# Side-chain swaps in a minibinder against a nuclear transport factor 2 family protein

The target is a nuclear transport factor 2 family protein from Pseudomonadota.

Target sequence: MSDDLHTVILAREQQRCDALLAGDIEALSGLLSERLVFAHANTNYDDKASLLARMSSGNIVYNTLRISEPRVVDLGDTALLVSRLTAGVTVGGQDKAIDNWTLSVWTQEAGEWRLVAYQPTAIPG

Starting binder: SFMRQAAEVLQEVEDASYARYEAARTPDSESRAARRRRREQVRRDFIALMKRKMGSGEVTGGPPSMSDAELEALFNRLVADMIN

Here is the predicted structure of the unmutated complex.
């Protein structure tokens, strides 16, 4: 039986994934905190503005995207989601596969859950 | 380093692309065709801006000059590295 927080956080993360699949930058923007720290597996990082710029450029196209094995840690107004993210993407004209353990940090701002931090770790093939 | 400077040029071009997208957003802006057009424009803008900055000395530490094909290969490498 899922608790309400687990269900809410998974729905928010799924909405983020759906926005990426659709290329829906406005929907993505609505899910992000202005305080966002978004790490990439290549040790580069973005804030909200630079992530949105990167995602709006069309350089990364998500063809498939799935979250599995979720675990939610309740910190009150903040929740941690640890999950496995698998995706098929096209980057620079080439198809690539993503398989990461991810930490997503969701926090409440003005009554809305927003992503405030993201850290992936690549799963060796 | 040259690679860090090139990544900064890519970020500058992506920021400008986002500003244009935001200013002119329509229901069609998220279509597959519109995303493809933005990607192609970002690539062209990256190549042009790199040439200008390398020629002016704003970007240093790389080859004396780079062809369009070499700059496209650099672009593709930078983009691919974003999600590795």

Every structure and every change in binding described here is a computed prediction, with no measurement to confirm it.

## Step 1: Y21H and V79T

Q: What happens when the binder takes Y21H in helix 1 and V79T in helix 3?

A: Predicted binding is reduced, so the starting design remains the parent. Y21 lies against target I25, and V79 against target N59 and V91. Both swaps make these surfaces more polar, which may weaken the packing, but the variant cannot be placed reliably and neither swap can be singled out.

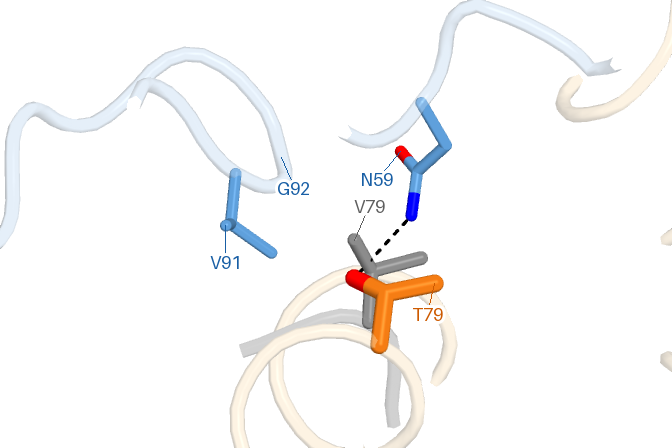
V79T is shown with target N59, V91 and G92; in the close-ups, the old side chain is gray, the new one orange and the target's residues blue. In every panel, a dashed line is a polar contact in that particular model; the text counts only contacts that most of the models share.

## Step 2: E14K and N84I

Q: How does the binder fare with E14K in helix 1 and N84I at its C-terminus?

A: The pair reduces predicted binding and is dropped. E14 forms a salt bridge with target R54, hydrogen-bonds to N59 and rests against A53 and S57, while binder N84 only grazes target A41 and A122. A lysine facing an arginine is the likelier problem, though the variant's pose is too uncertain to show it.

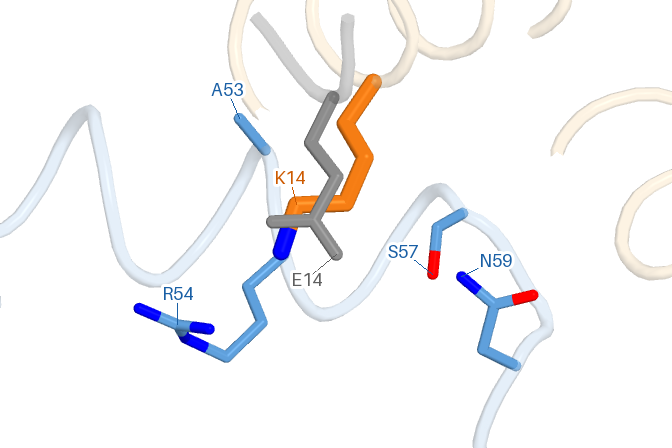
E14K is shown with target A53, R54, S57 and N59.

## Step 3: S17Y

Q: What does S17Y, in the binder's helix 1, do?

A: Predicted binding is reduced, and the parent stays. The small serine just brushes target S57. There may be no room for an aromatic ring here, although no dependable structure emerges to test that idea.

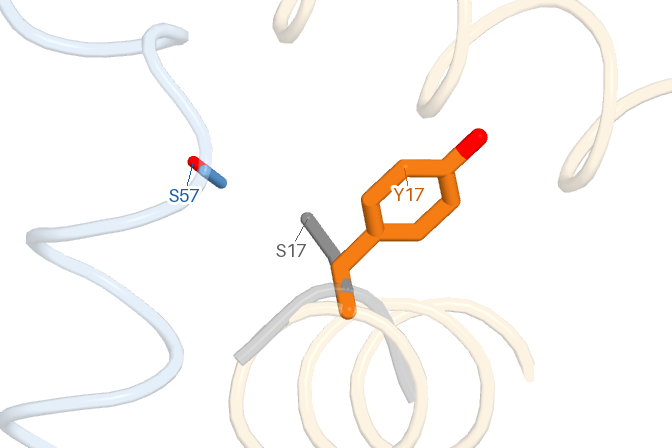
S17Y is shown with target S57.

## Step 4: Y18F and I83Y

Q: What comes of Y18F in helix 1 with I83Y in the binder's tail?

A: Predicted binding is essentially unchanged, and the parent is kept. F18 covers target L52, A53 and S56 just as Y18 does, suggesting that the hydroxyl is dispensable. I83 nestles among target I60, V89, V91 and I98, whereas Y83 only skims I98. The contacts do not explain why that loss costs so little.

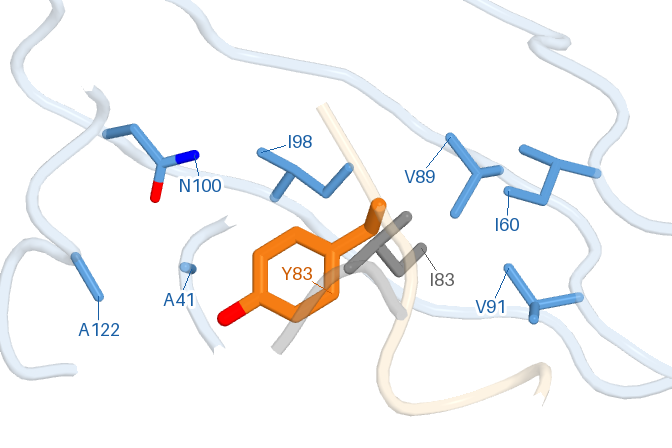
I83Y is shown with target A41, I60, V89, V91, I98, N100 and A122.

## Step 5: E22D and R38H

Q: What about E22D in helix 1 together with R38H in helix 2?

A: Together they reduce predicted binding and are set aside. Binder E22 has no lasting contact with the target, but R38 hydrogen-bonds to the backbone of target S56. The shorter histidine may not reach that far, though with both swaps present and no reliable pose, this is conjecture.

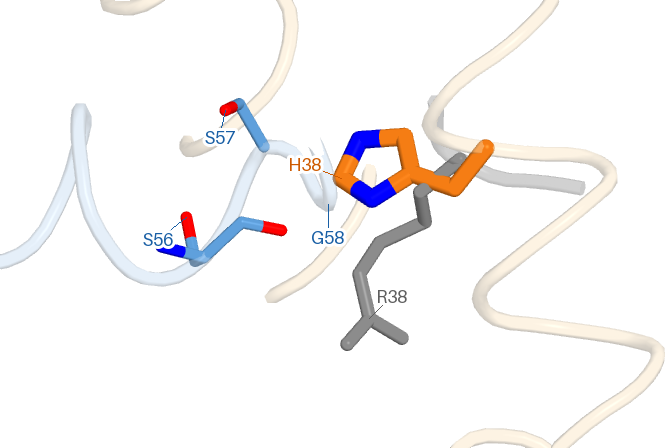
R38H is shown with target S56, S57 and G58.

## Step 6: R39G

Q: What follows from R39G in the binder's helix 2?

A: Predicted binding is greatly improved, and this variant becomes the parent. R39 lies across target G58 and N59 and makes a backbone-to-backbone hydrogen bond with S57. Glycine keeps that bond and adds one from its backbone to N59. Removing the side chain plausibly lets the helix settle closer to this target loop.

Elsewhere, binder M82 and N84 gain contacts with target H40, and N84 with Y118. Binder E14 and R35 lose their hydrogen bonds to target N59 and A22, respectively.

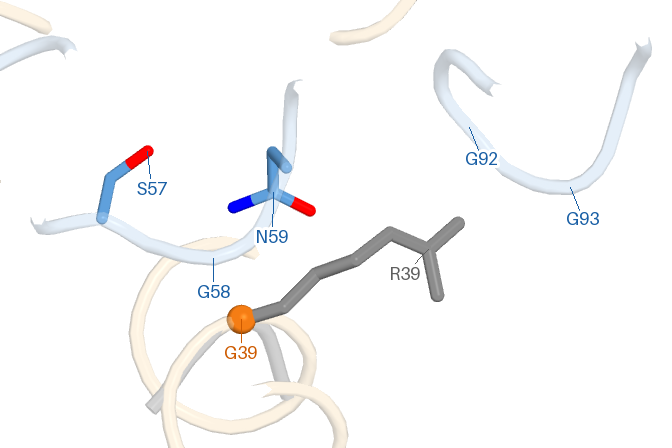
R39G is shown with target S57, G58, N59, G92 and G93.

## Step 7: L10F

Q: How does the new parent respond to L10F in helix 1?

A: Predicted binding is reduced, so leucine stays. L10 only grazes target R54, and F10 does little more, brushing R54 and N59. Meanwhile, binder G39 loses its bond to target N59, E14 leaves target A53, and V79 leaves target I60. The ring may nudge its neighbours out of place while adding little itself.

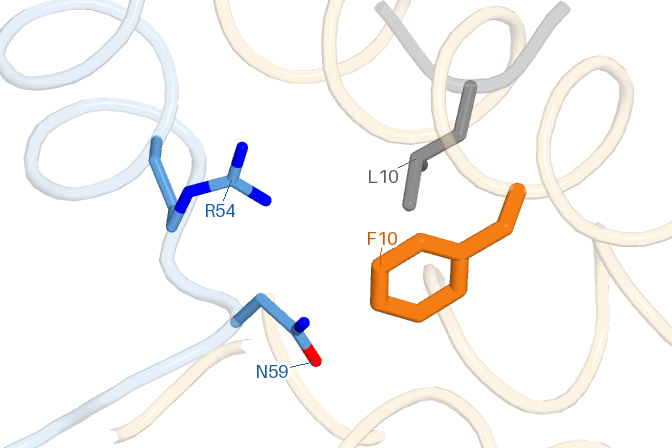
L10F is shown with target R54 and N59.

## Step 8: N76D

Q: What is the effect of N76D in the binder's helix 3?

A: It improves predicted binding and is carried forward. N76 lightly touches target V91 and G92, while D76 sits at the edge of Q94 and K96. Attraction to that lysine may help, although no salt bridge appears.

The whole pose also shifts. Binder E14 trades target A53 for S57 and N59, regaining its hydrogen bond to N59. Binder Y18 leaves target L52, and G39 loses its backbone bond to target S57. The benefit may lie in this reseating.

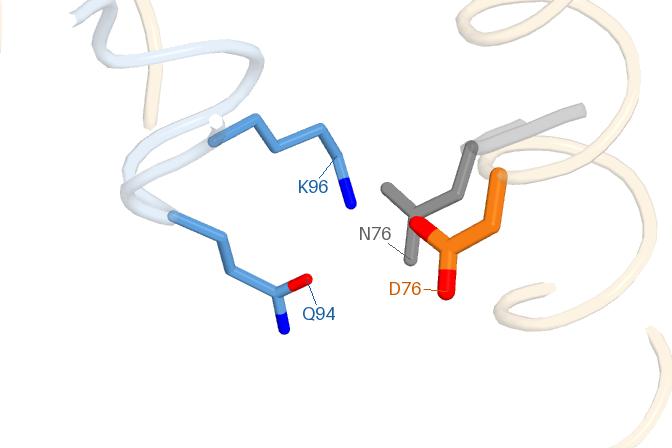
N76D is shown with target Q94 and K96, with the old binder laid onto the new pose.

## Step 9: Q11H and R43K

Q: What do Q11H in helix 1 and R43K in helix 2 do together?

A: Predicted binding is reduced, and neither is kept. H11 preserves the hydrogen bond that Q11 makes to target R54. R43 hydrogen-bonds to target Q94 and the G92 backbone, but K43 merely rests against G92. Lysine has the charge without arginine's broad hydrogen-bonding head, making it the likelier cause. A new contact between binder E40 and target G93 does not compensate.

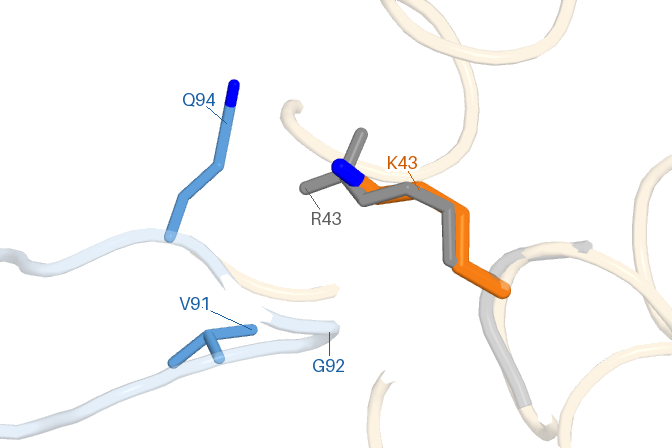
R43K is shown with target V91, G92 and Q94.

## Step 10: R36M and F75M

Q: What if the binder takes R36M in helix 2 and F75M in helix 3?

A: A large reduction in predicted binding leaves the parent in place. R36 lies along target V61 and T90 and hydrogen-bonds to N63 and T90; methionine cannot replace those bonds and hardly reaches V61. F75 covers target G92, while M75 meets N59 instead. Binder S17 also loses its hold on target S57. Either swap could be responsible.

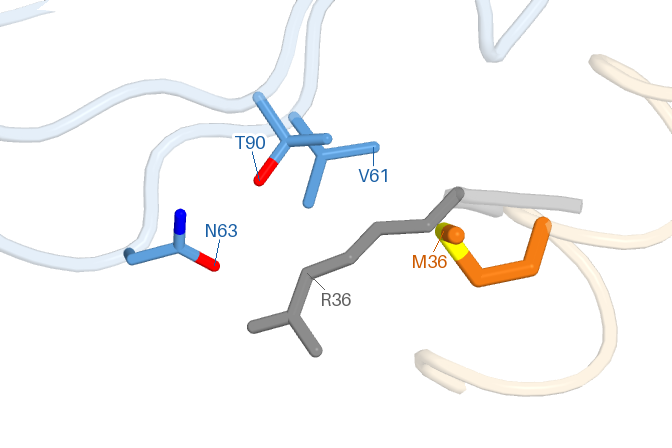
R36M is shown with target V61, N63 and T90.

## Step 11: E14Q and R25K

Q: Where do E14Q in helix 1 and R25K in the following loop leave the binder?

A: Predicted binding is greatly reduced, and both are discarded. Q14 still hydrogen-bonds to target R54 but, being neutral, loses the salt bridge; contact with N59 goes too. Binder R25 pairs with target E26, whereas K25 finds no steady partner. The lost charge pairing probably matters, but the cost cannot be divided between the swaps.

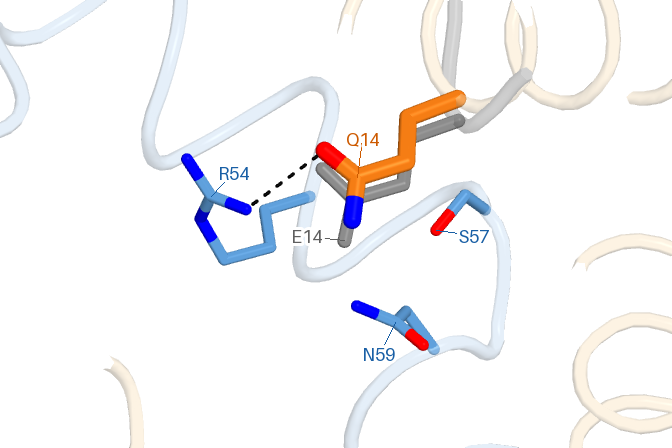
E14Q is shown with target R54, S57 and N59.

## Step 12: M82S

Q: What does M82S do at the end of the binder's helix 3?

A: On its own, it sharply reduces predicted binding, so methionine stays. Both residues hydrogen-bond to target H40 through their backbone, but only methionine reaches R54 and I60. Binder N84 also slips off target A122. The long nonpolar side chain seems to fill a space that serine leaves empty.

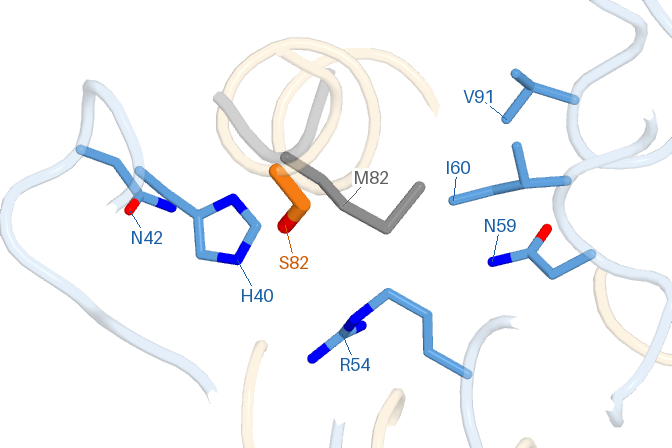
M82S is shown with target H40, N42, R54, N59, I60 and V91.

## Step 13: Q11H and E30N

Q: What happens when Q11H in helix 1 is paired with E30N in the loop before helix 2?

A: Predicted binding is improved, and both swaps enter the parent. H11 again preserves the bond to target R54. E30 has no steady contact, while N30 hydrogen-bonds to the backbone of target G23. Binder R35 regains its bond to the target A22 backbone, though R38 loses contacts with target S57 and G58.

The swap at 30 also removes a negative charge that lies near target D24 in the starting design. E30N thus has the clearer rationale, but neither swap is tested alone.

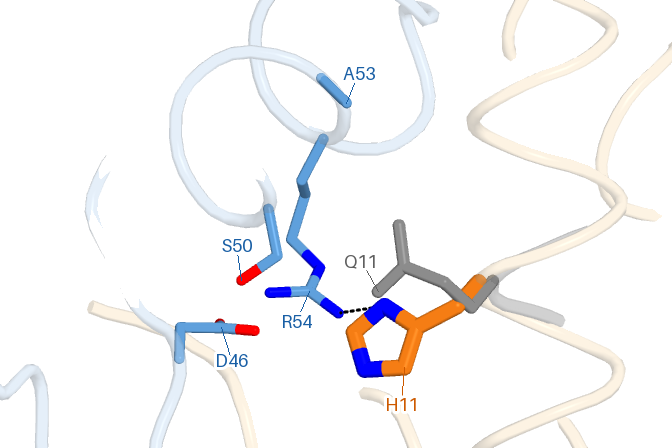
Q11H is shown with target D46, S50, A53 and R54.

## Step 14: D81I

Q: How does D81I in the binder's helix 3 turn out?

A: Predicted binding stays about the same, and the parent keeps D81. Both side chains lie against target A41 and N42, but only aspartate hydrogen-bonds to N42. Either that bond is worth little or isoleucine's nonpolar surface makes up for it.

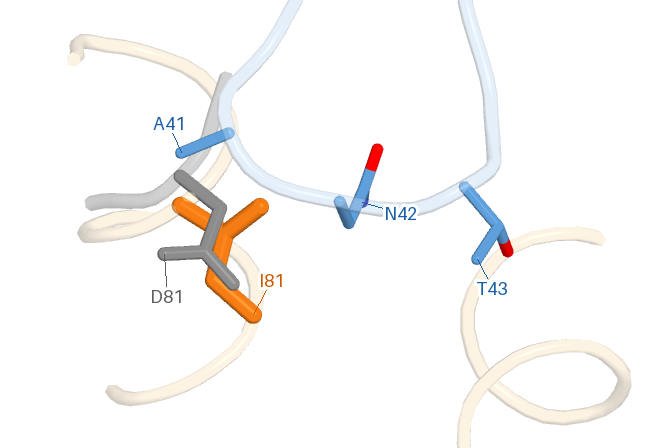
D81I is shown with target A41, N42 and T43.

## Step 15: G39Q

Q: What does the binder make of G39Q in helix 2?

A: Predicted binding is greatly reduced, so glycine remains. G39 lightly touches target S57, G58, N59, G92 and G93. Q39 lies across G58 and N59 and bonds to the S57 backbone, just as the original arginine does. Binder E14 loses its packing against target S57 and N59, and S17 its bond to S57. A long side chain here seems to gain local contacts at the expense of how helix 1 sits.

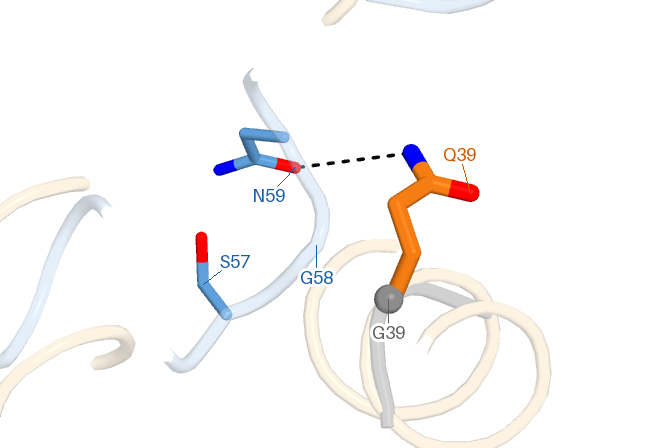
G39Q is shown with target S57, G58 and N59, with the old binder laid onto the new pose.

## Step 16: R36H and R43K

Q: What results from R36H and R43K, both in the binder's helix 2?

A: The pair reduces predicted binding and is not kept. R36 reaches target V61, T90 and N63, and R43 hydrogen-bonds to target Q94 and the backbones of V91 and G92. Neither replacement holds a steady contact. Binder Y18 and Y21 gain packing against target I25, but this apparently cannot offset losing both arginines.

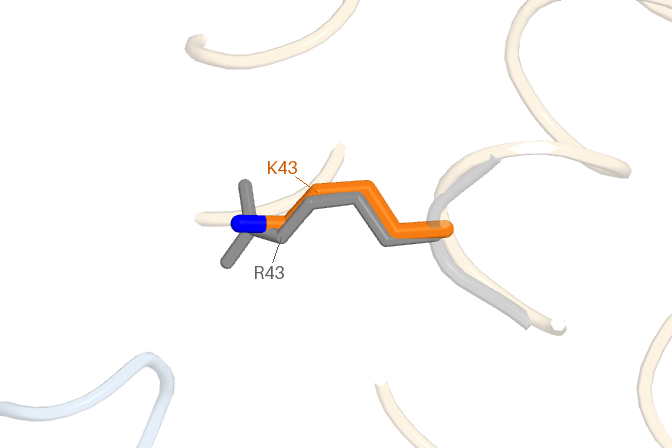
R43K is shown with the old binder laid onto the new pose, and no target residue is close enough to be drawn.

## Step 17: E14V

Q: What is the outcome of E14V in the binder's helix 1?

A: Predicted binding is much reduced, and glutamate is retained. Valine touches target A53 and N59 but can form neither the salt bridge to R54 nor the hydrogen bond to N59. New packing by binder Y18, Y21 and R38 does not rescue it, suggesting that this position needs glutamate's polar chemistry.

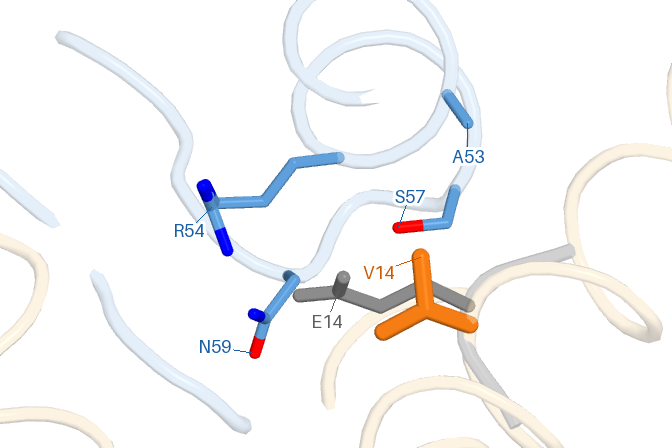
E14V is shown with target A53, R54, S57 and N59.

## Step 18: E14K

Q: And E14K in helix 1, this time alone?

A: The reduction in predicted binding is large, and the parent stands. No trustworthy pose is found, but lysine would replace attraction to target R54 with repulsion. Together with the glutamine and valine variants, this points to a need for negative charge at binder position 14.

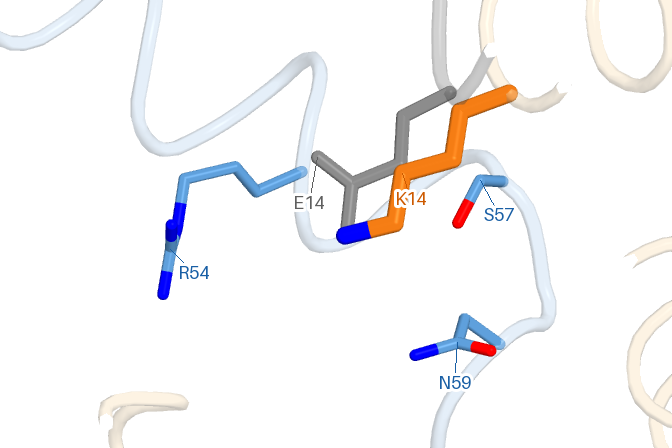
E14K is shown with target R54, S57 and N59.

## Step 19: R35K

Q: What does R35K do in the binder's helix 2?

A: It greatly reduces predicted binding and is dropped. R35 hydrogen-bonds to the backbone of target A22 and lies against G23 and V61; lysine keeps only V61. Binder N30 and R32 also lose their bonds to the backbones of target G23 and L21, respectively. Arginine's head group appears to hold this local network together.

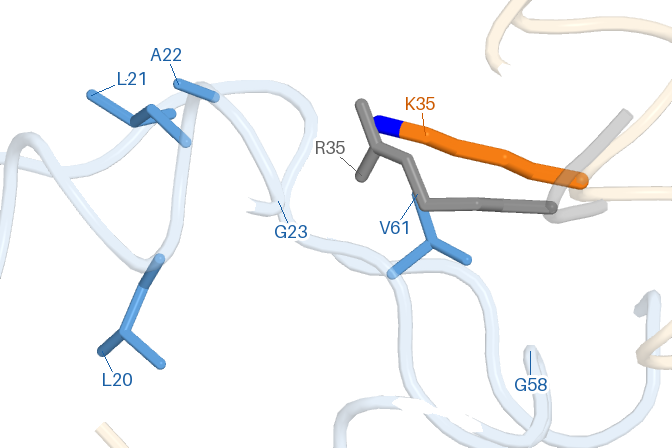
R35K is shown with target L20, L21, A22, G23, G58 and V61.

## The final design

The best design is the parent from step 13, carrying R39G, N76D, Q11H and E30N. Its predicted binding is greatly improved over the start, and its interface is modelled with confidence.

Final binder: SFMRQAAEVLHEVEDASYARYEAARTPDSNSRAARRRRGEQVRRDFIALMKRKMGSGEVTGGPPSMSDAELEALFDRLVADMIN

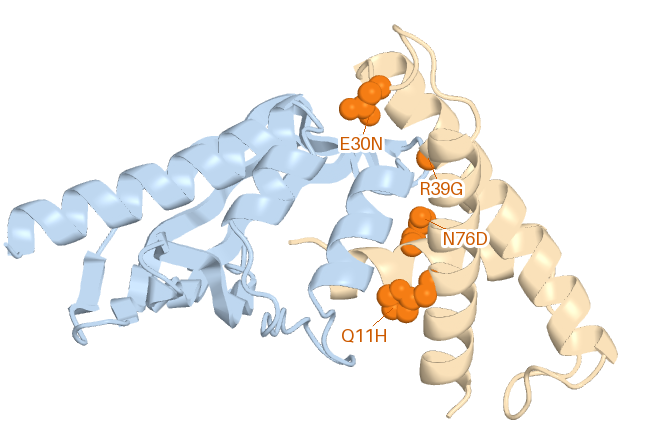
The whole final complex is shown with the target pale blue, the binder pale orange and the side chains that differ from the start as orange spheres.

## What this target wants from a binder

In helix 1, the predictions favor glutamate at binder position 14, facing target R54 and N59. Position 11 can bond to R54 as either glutamine or histidine, and a small serine suits position 17, beside target S57.

In helix 2, they favor glycine at 39, against the target's S57–N59 stretch, and arginine at 35, reaching the target A22 backbone. Arginines at 36, 38 and 43 also look worth keeping for their hydrogen bonds, though they are only changed in paired swaps. Asparagine at 30, bonding to target G23, is supported only in company with H11.

In helix 3, they favor aspartate at 76, near target K96, and methionine's long nonpolar side chain at 82, against target R54. Positions 18, 81 and 83 appear more tolerant.

The predictions argue against aromatic rings at 10 and 17, a long side chain at 39, a small polar one at 82, and neutral or positive residues at 14. They also warn against treating lysine as a stand-in for arginine where the target offers backbone groups for hydrogen bonding.